Our target is a rhodanese domain-containing protein from Bacteria candidate phyla.

Target sequence: MKPKDLKSKITNKEEFILLDVREREEFEPENTIPGAQNMPMGKVFLEAAKGNLPKDKKIITICKKGGRCEIVARELEKKGYDIEHLEGGIDAWKEEAS

Starting nanobody, numbered sequentially like the target: QVQLQESGGGLVQAGDSLRLSCTTSGSTFSDYSMGWFRQAPGEEREFGASIYRGGSTDYADSVKGRFTISRDNAKNTVYLQMNSLKAEDTAVYYCAANRGIILRILSLYNYWGQGTQVTVSS

Here is the predicted structure of the unmutated complex.
Amino acid sequence: MKPKDLKSKITNKEEFILLDVREREEFEPENTIPGAQNMPMGKVFLEAAKGNLPKDKKIITICKKGGRCEIVARELEKKGYDIEHLEGGIDAWKEEAS
Amino acid sequence: QVQLQESGGGLVQAGDSLRLSCTTSGSTFSDYSMGWFRQAPGEEREFGASIYRGGSTDYADSVKGRFTISRDNAKNTVYLQMNSLKAEDTAVYYCAANRGIILRILSLYNYWGQGTQVTVSS
Repeated sequence: MKPKDLKSKITNKEEFILLDVREREEFEPENTIPGAQNMPMGKVFLEAAKGNLPKDKKIITICKKGGRCEIVARELEKKGYDIEHLEGGIDAWKEEAS
Repeated sequence: QVQLQESGGGLVQAGDSLRLSCTTSGSTFSDYSMGWFRQAPGEEREFGASIYRGGSTDYADSVKGRFTISRDNAKNTVYLQMNSLKAEDTAVYYCAANRGIILRILSLYNYWGQGTQVTVSS
């Protein structure tokens, strides 16, 4: 999805999972999108394999530039998750949020 | 900050029932989803049950049908009703609070109680 679409979901107070797939060391509450929870890409795949991620909730993956989160979204979509990535990542979000 | 305190643990016989309580203090309880996790001796802490801030519940397969999680927002309290207890249910039970939606994963819970011991003798 594009940053505008994510902004609309937040403004409308829609319920969804916002998942920051960067490594733990890259993540701070202040350098992500409000409401995001950090789960590194490898951990996401591990927890999905354990059945610990919900399939009945929309998941939006974010990372810095959109690469890692796109990989996560594509692989989990193949497994039946309602999931997509933020195009251009956090960098694109910061440009749109102005 | 959120502080959590479990109570209601003890020694019971197999087949008995026990009700755990977890009282919160600090921030607004109604904004949190709550979970009960347990840790048997020599084992890792594992998911037991969760209740979303909107009221929907989830259970680990090992306790489904026997345990019921509930919440009372007016009392800032979450409960775990444990029925048909088995020796395998012997563990320290932990209450935890989470502002998110993914409720089975320990690392996503920000606040934890100190735990209450439940011992089920055969």

Every structure and outcome here is a model's prediction, untested by experiment.

## Step 1: I102M and I105E

We begin in the binder's CDR3, where I102 packs against target I17 and L53, and I105 against target M39, E47 and N52. With I102M and I105E, association is predicted to be disfavored relative to the running best, our starting design. No reliable pose emerges. Placing a glutamate near target E47 may be costly, but we cannot separate the changes.

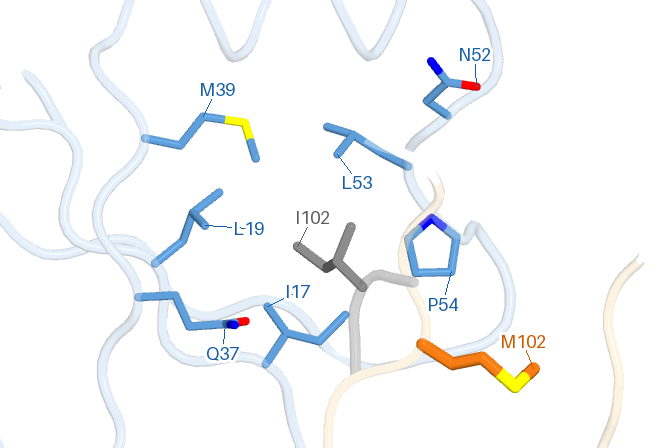
I102M overlaid on the earlier pose near target I17, M39 and L53, with the old side chain gray, the new one orange and target residues blue. The close-ups each come from a single predicted structure, whose polar contacts are dashed; the text goes by what most predictions agree on, which may be fewer bonds.

## Step 2: G100S and I102L

Binder G100 only grazes target Q37, while I102 rests on target I17 and L53. Relative to the running best, G100S with I102L makes a poorer predicted binder. Its placement is uncertain. Leucine preserves hydrophobicity but shifts the branch point, and serine restricts the backbone more than glycine; either could matter.

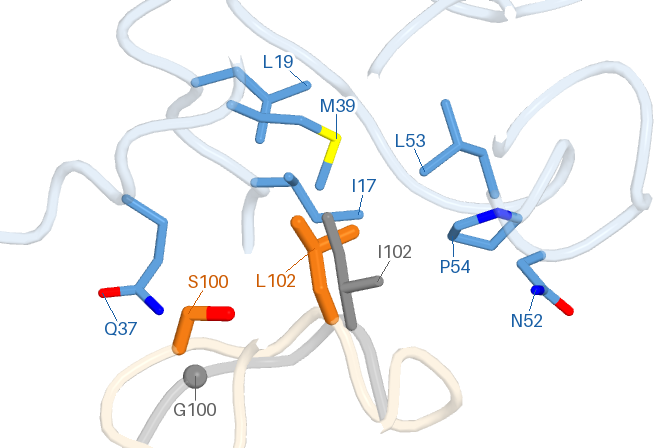
I102L and G100S, with target I17, Q37 and L53.

## Step 3: I101M

In CDR3, I101 lies against target E15, F16, I17 and K57. Bottom line on I101M: greatly improved predicted binding, so we carry it forward. Methionine touches the same residues, so the contacts alone don't explain the gain. Perhaps its longer, flexible chain fits this surface more closely.

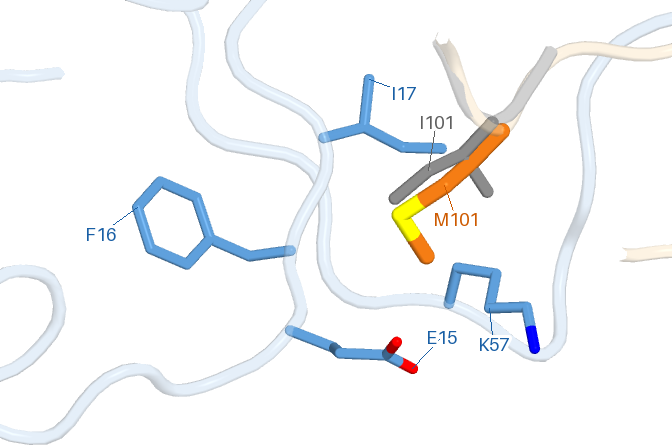
I101M, with target E15, F16, I17 and K57.

## Step 4: I105V and L108Q

Binder I105 packs against target M39, E47 and N52, while L108 now just brushes the target strand at Q37, N38 and M39. With I105V and L108Q, predicted association is favored over the running best, and we keep both.

Valine retains target M39 and E47 but lets go of N52. Glutamine hydrogen-bonds to target Q37 and the N38 backbone, and packs on M39. Elsewhere, binder Y52 stops packing on target E15. An amide suits a strand's exposed polar groups, which plausibly helps, though valine may contribute too.

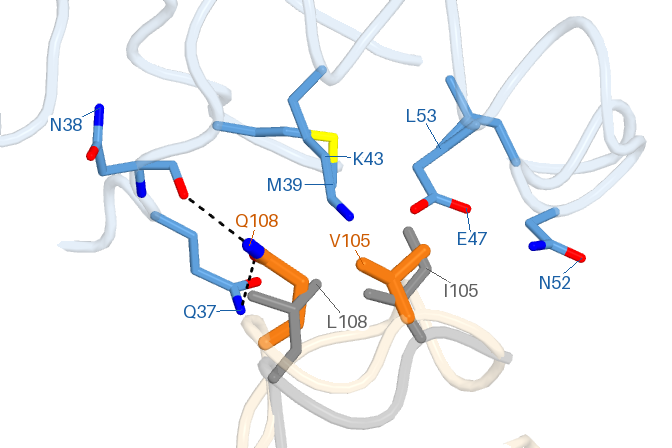
I105V and L108Q, with target Q37, N38, M39, E47 and N52.

## Step 5: Q108R

Binder Q108 now hydrogen-bonds to target Q37 and N38 and leans on M39. Relative to the running best, Q108R makes a much poorer predicted binder. Yet arginine preserves those contacts and adds packing on Q37, while binder I102 loses touch with target M39. Its length or charge may unsettle the neighboring fit: keeping the hydrogen bonds is apparently not enough.

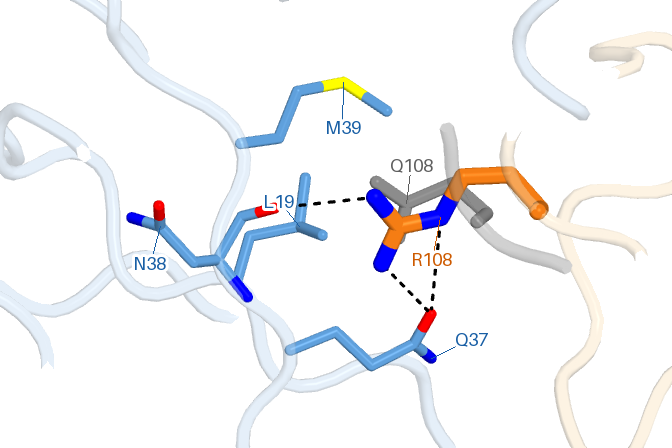
Q108R, with target Q37, N38 and M39.

## Step 6: M101W and Q108L

Binder M101 covers target E15, F16, I17 and K57, and Q108 bonds to the target's Q37 and N38. Bottom line on M101W with Q108L: poorer predicted binding.

Tryptophan keeps all those neighbors except F16. Leucine packs on target Q37 and M39, but its side chain cannot hydrogen-bond. Binder N98 gains a hydrogen bond to target Q37, while binder Y52 loses its bond to target E15. The missing amide is a plausible cause, though it isn't isolated.

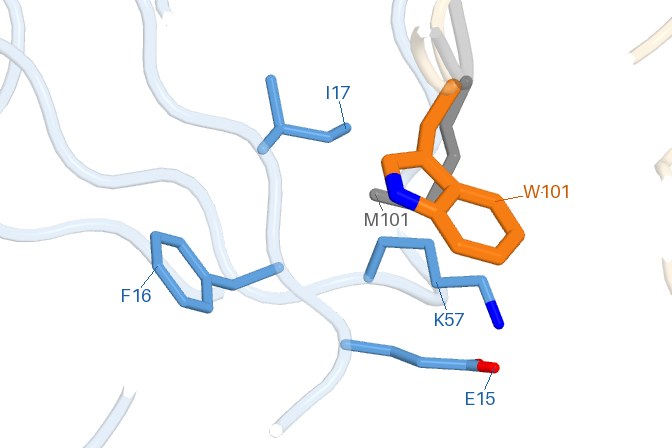
M101W, with target E15, F16, I17 and K57.

## Step 7: Y52F, R53K and Q108N

In the binder's CDR2, Y52 hydrogen-bonds to target E15 and R53 forms a salt bridge with it; in CDR3, Q108 holds the target's Q37 and N38. With Y52F, R53K and Q108N, predicted association is strongly disfavored relative to the running best. We get no dependable pose. These conservative changes remove a hydroxyl, replace a guanidinium and shorten an amide's reach, and any could weaken a polar contact.

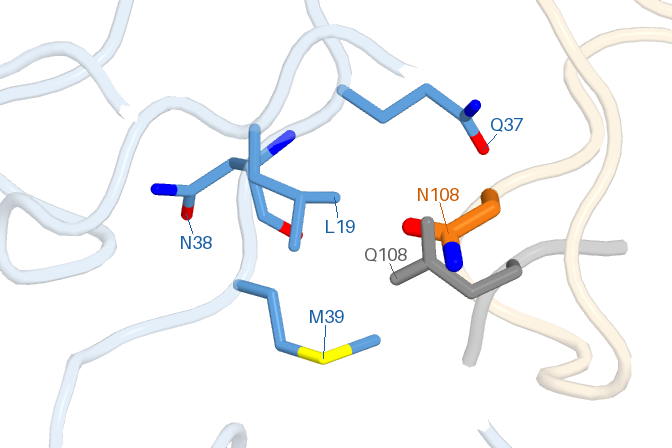
Q108N, with target Q37, N38 and M39.

## Step 8: Q108K

Again we take binder Q108, which engages target Q37, N38 and M39. Relative to the running best, Q108K makes a far poorer predicted binder, with no settled pose. Lysine, like arginine, is positive and only donates hydrogen bonds through its side chain. That suggests this site prefers a neutral amide, which can also accept them.

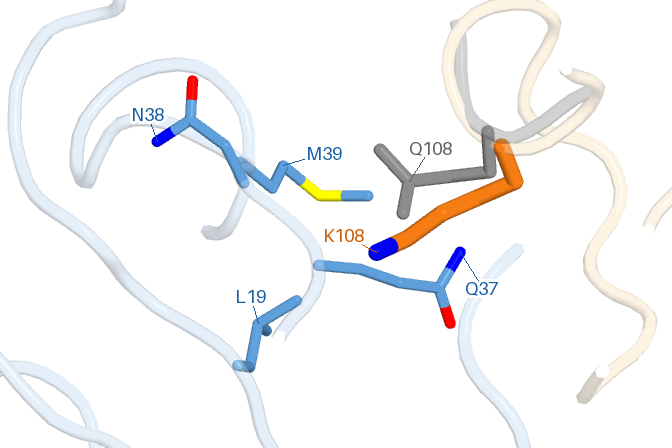
Q108K overlaid on the earlier pose, with target Q37, N38 and M39.

## Step 9: Y52Q and Q108W

Binder Y52 hydrogen-bonds to target E15, and binder Q108 to target Q37 and N38. Bottom line on Y52Q with Q108W: much poorer predicted binding. The binder cannot be placed reliably. Glutamine may fall short of E15, or tryptophan may crowd the strand.

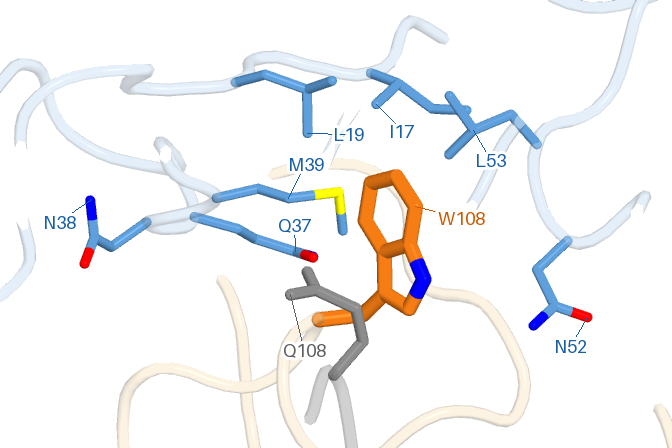
Q108W, with target Q37, N38 and M39.

## Step 10: R53K, I102D and S107G

Binder R53 pairs with target E15, I102 sits on target I17, M39 and L53, and S107 skims target K43. With R53K, I102D and S107G, predicted association is heavily disfavored relative to the running best. The pose is unresolved. Burying aspartate among hydrophobic side chains is a likely penalty, though the other changes may share the blame.

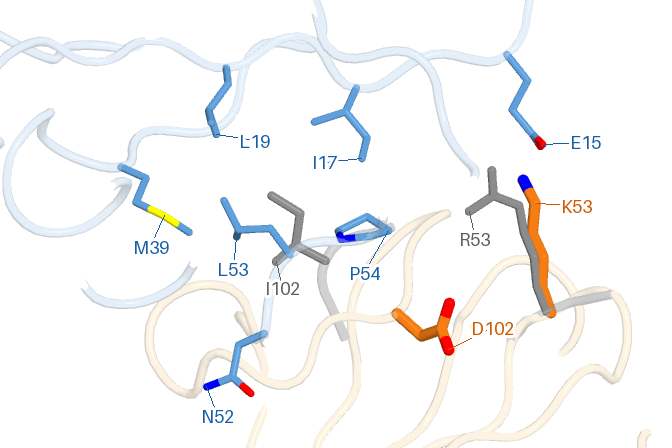
I102D and R53K overlaid on the earlier pose, with target E15, I17, M39 and L53.

## Step 11: Y52H, I102L and S107K

Here binder Y52 bonds to target E15, I102 fills the target's hydrophobic patch, and S107 lightly meets target K43. Relative to the running best, Y52H, I102L and S107K make a much poorer predicted binder. No convincing complex appears. Lysine could repel K43, but the shorter histidine and differently branched leucine are suspects too.

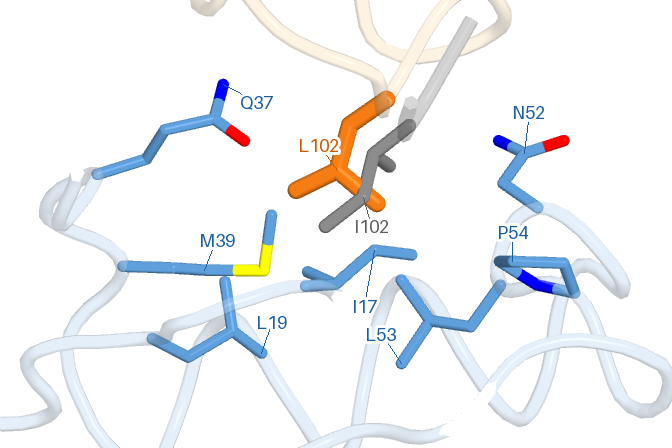
I102L, with target I17, M39 and L53.

## Step 12: R53Y, R104S and V105A

Binder R53 bridges to target E15, R104 lies against target N52, and V105 against target M39 and E47. Bottom line on R53Y, R104S and V105A: far poorer predicted binding, with no trustworthy pose. Removing a charge partner while trimming packing side chains probably gives up too much.

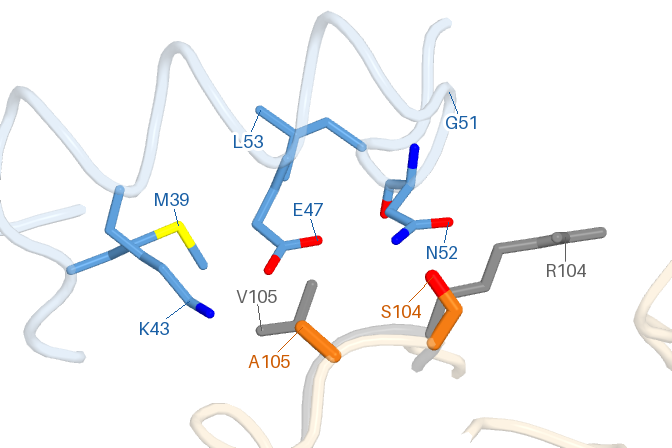
V105A and R104S overlaid on the earlier pose, with target M39, E47 and N52.

## Step 13: R53F and G100I

Binder R53 makes its salt bridge to target E15, and G100 passes close to target Q37. With R53F and G100I, predicted association is strongly disfavored relative to the running best. The arrangement is again uncertain. Phenylalanine cannot pair with a carboxylate, and isoleucine may strain the loop where glycine fitted.

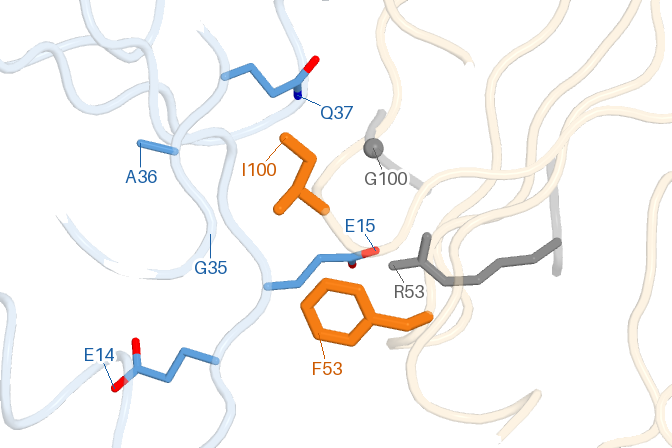
G100I and R53F, with target E15 and Q37.

## Step 14: Y52R, M101W and S107D

Binder Y52 hydrogen-bonds to target E15, M101 packs on target E15, F16, I17 and K57, and S107 scarcely reaches target K43. Relative to the running best, Y52R, M101W and S107D make a better predicted binder, and all are carried forward.

Arginine forms a salt bridge with target D56, despite the like charge of target K57 nearby. Aspartate forms salt bridges with the target's helical residues R24 and K43. Tryptophan packs on target E15, I17 and K57, as in step 6. Charge complementarity is a plausible explanation, but this step credits no single change.

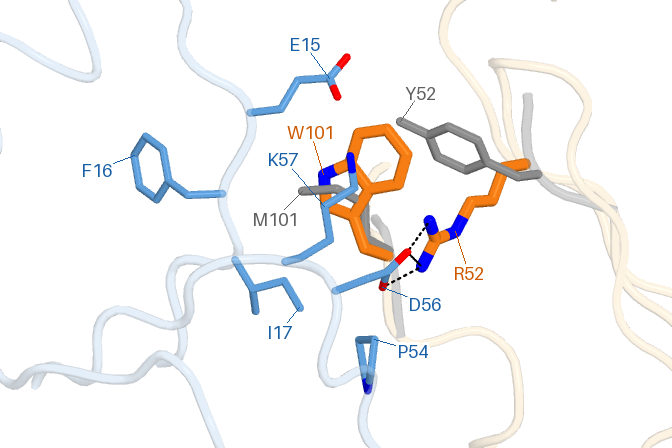
M101W and Y52R, with target E15, I17, D56 and K57.

## Step 15: R52Y

Binder R52 pairs with D56 in a target loop, close to K57. Bottom line on the reversion R52Y: poorer predicted binding. Tyrosine finds no lasting contact, not even its former bond to target E15. This isolates arginine's contribution in the present design, and suggests that its salt bridge outweighs repulsion from K57.

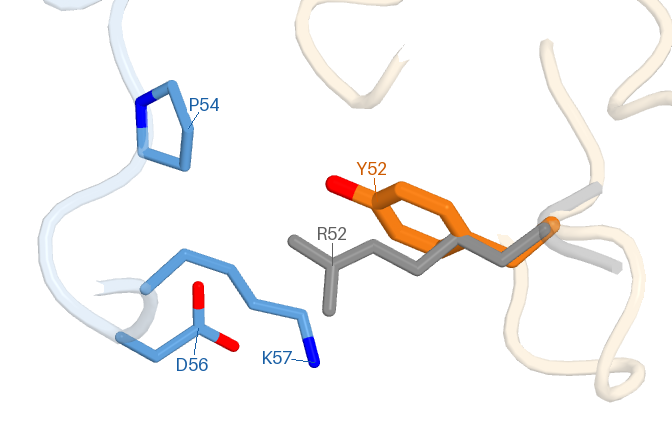
R52Y, with target P54, D56 and K57.

## Step 16: I102V

Binder I102 spans target I17, M39 and L53. With I102V, predicted association is disfavored relative to the running best. Valine keeps I17 and L53 but no longer reaches M39, and binder N98 gains a hydrogen bond to target Q37. Being a carbon smaller, valine probably underfills the patch, and the added bond doesn't appear to compensate.

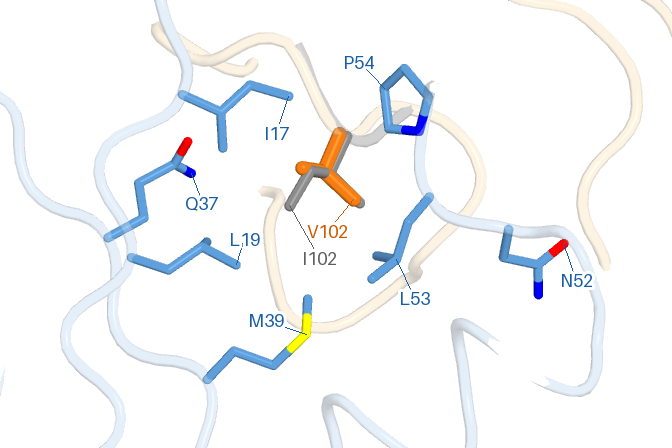
I102V, with target I17, M39 and L53.

## Step 17: N98R, I102T and Q108R

In CDR3, N98 hardly touches target Q37, I102 occupies the target's hydrophobic patch, and Q108 bonds to target Q37 and N38. Relative to the running best, N98R, I102T and Q108R make a far poorer predicted binder. No clear pose results. Q108R was already costly alone, and threonine is smaller and more polar than isoleucine; we cannot judge N98R separately.

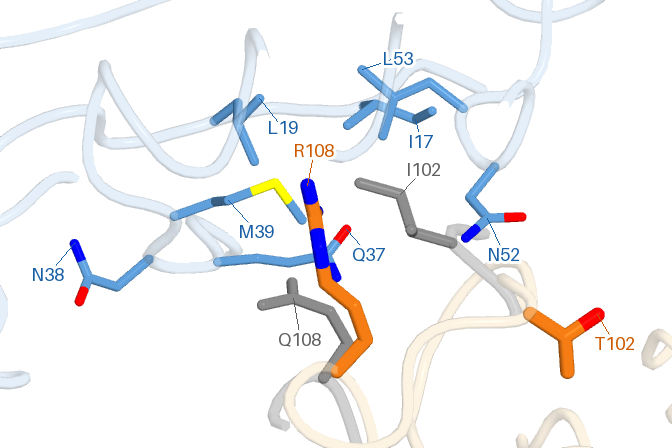
I102T and Q108R overlaid on the earlier pose, with target I17, Q37, N38, M39 and L53.

## Step 18: R52M, W101Q and V105I

Binder R52 pairs with target D56, W101 rests on target E15, I17 and K57, and V105 on target M39 and E47. Bottom line on R52M, W101Q and V105I: much poorer predicted binding.

Methionine loses the salt bridge and merely brushes target K57. Glutamine packs on target I17 and hydrogen-bonds to the target's F16 backbone, while its own backbone bonds to target Q37. Isoleucine regains target N52. These additions probably cannot replace the charge pair and tryptophan's broad surface.

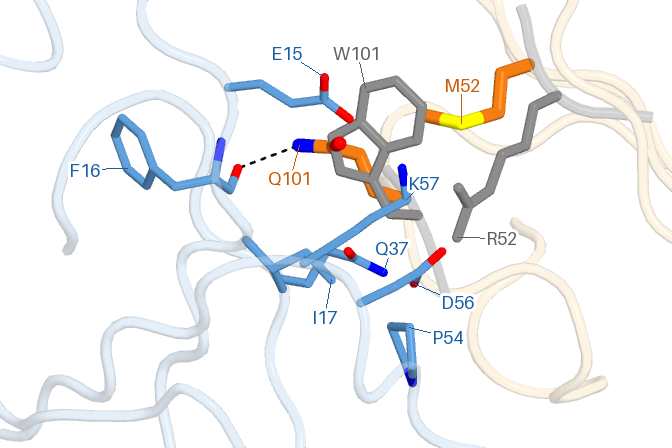
W101Q and R52M, with target F16, I17, Q37, D56 and K57.

## What this target wants

The overall best design comes from step 14, and differs from the start by Y52R, I101W, I105V, S107D and L108Q. It is predicted to bind far better than the start, with a confidently modelled interface.

Final sequence: QVQLQESGGGLVQAGDSLRLSCTTSGSTFSDYSMGWFRQAPGEEREFGASIRRGGSTDYADSVKGRFTISRDNAKNTVYLQMNSLKAEDTAVYYCAANRGWILRVLDQYNYWGQGTQVTVSS

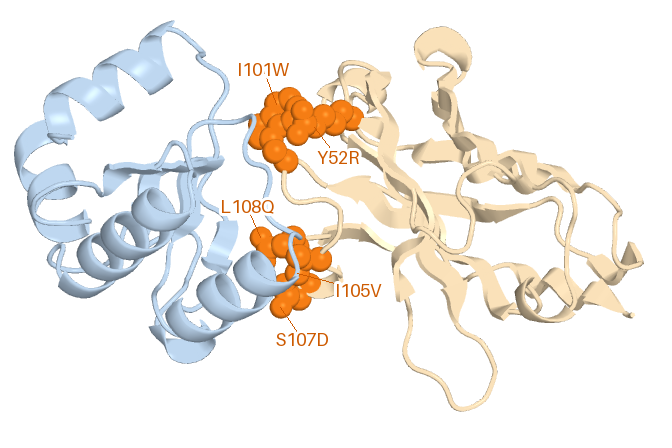
The final complex, with the target pale blue, the binder pale orange and side chains that differ from the start as orange spheres.

The predictions favor a hydrophobic CDR3 core with well-matched polar partners around it. Binder position 102 prefers isoleucine, against target I17, M39 and L53. Position 101 takes a large, mostly nonpolar side chain over target E15, I17 and K57: methionine helps by itself, while tryptophan is tested only alongside other changes. Binder V105 covers target M39 and E47, and R104 rests on target N52.

Around that core, they favor glutamine at binder position 108 for target Q37 and the N38 backbone, and arginine at 52 for target D56. Aspartate at 107 complements target R24 and K43, although its contribution is never isolated.

They argue against a positive charge at binder position 108, shrinking I102, or giving up R52. Replacing binder G100 or R53, or making 102 polar, also accompanies poorer predicted binding, though always in combination with other changes.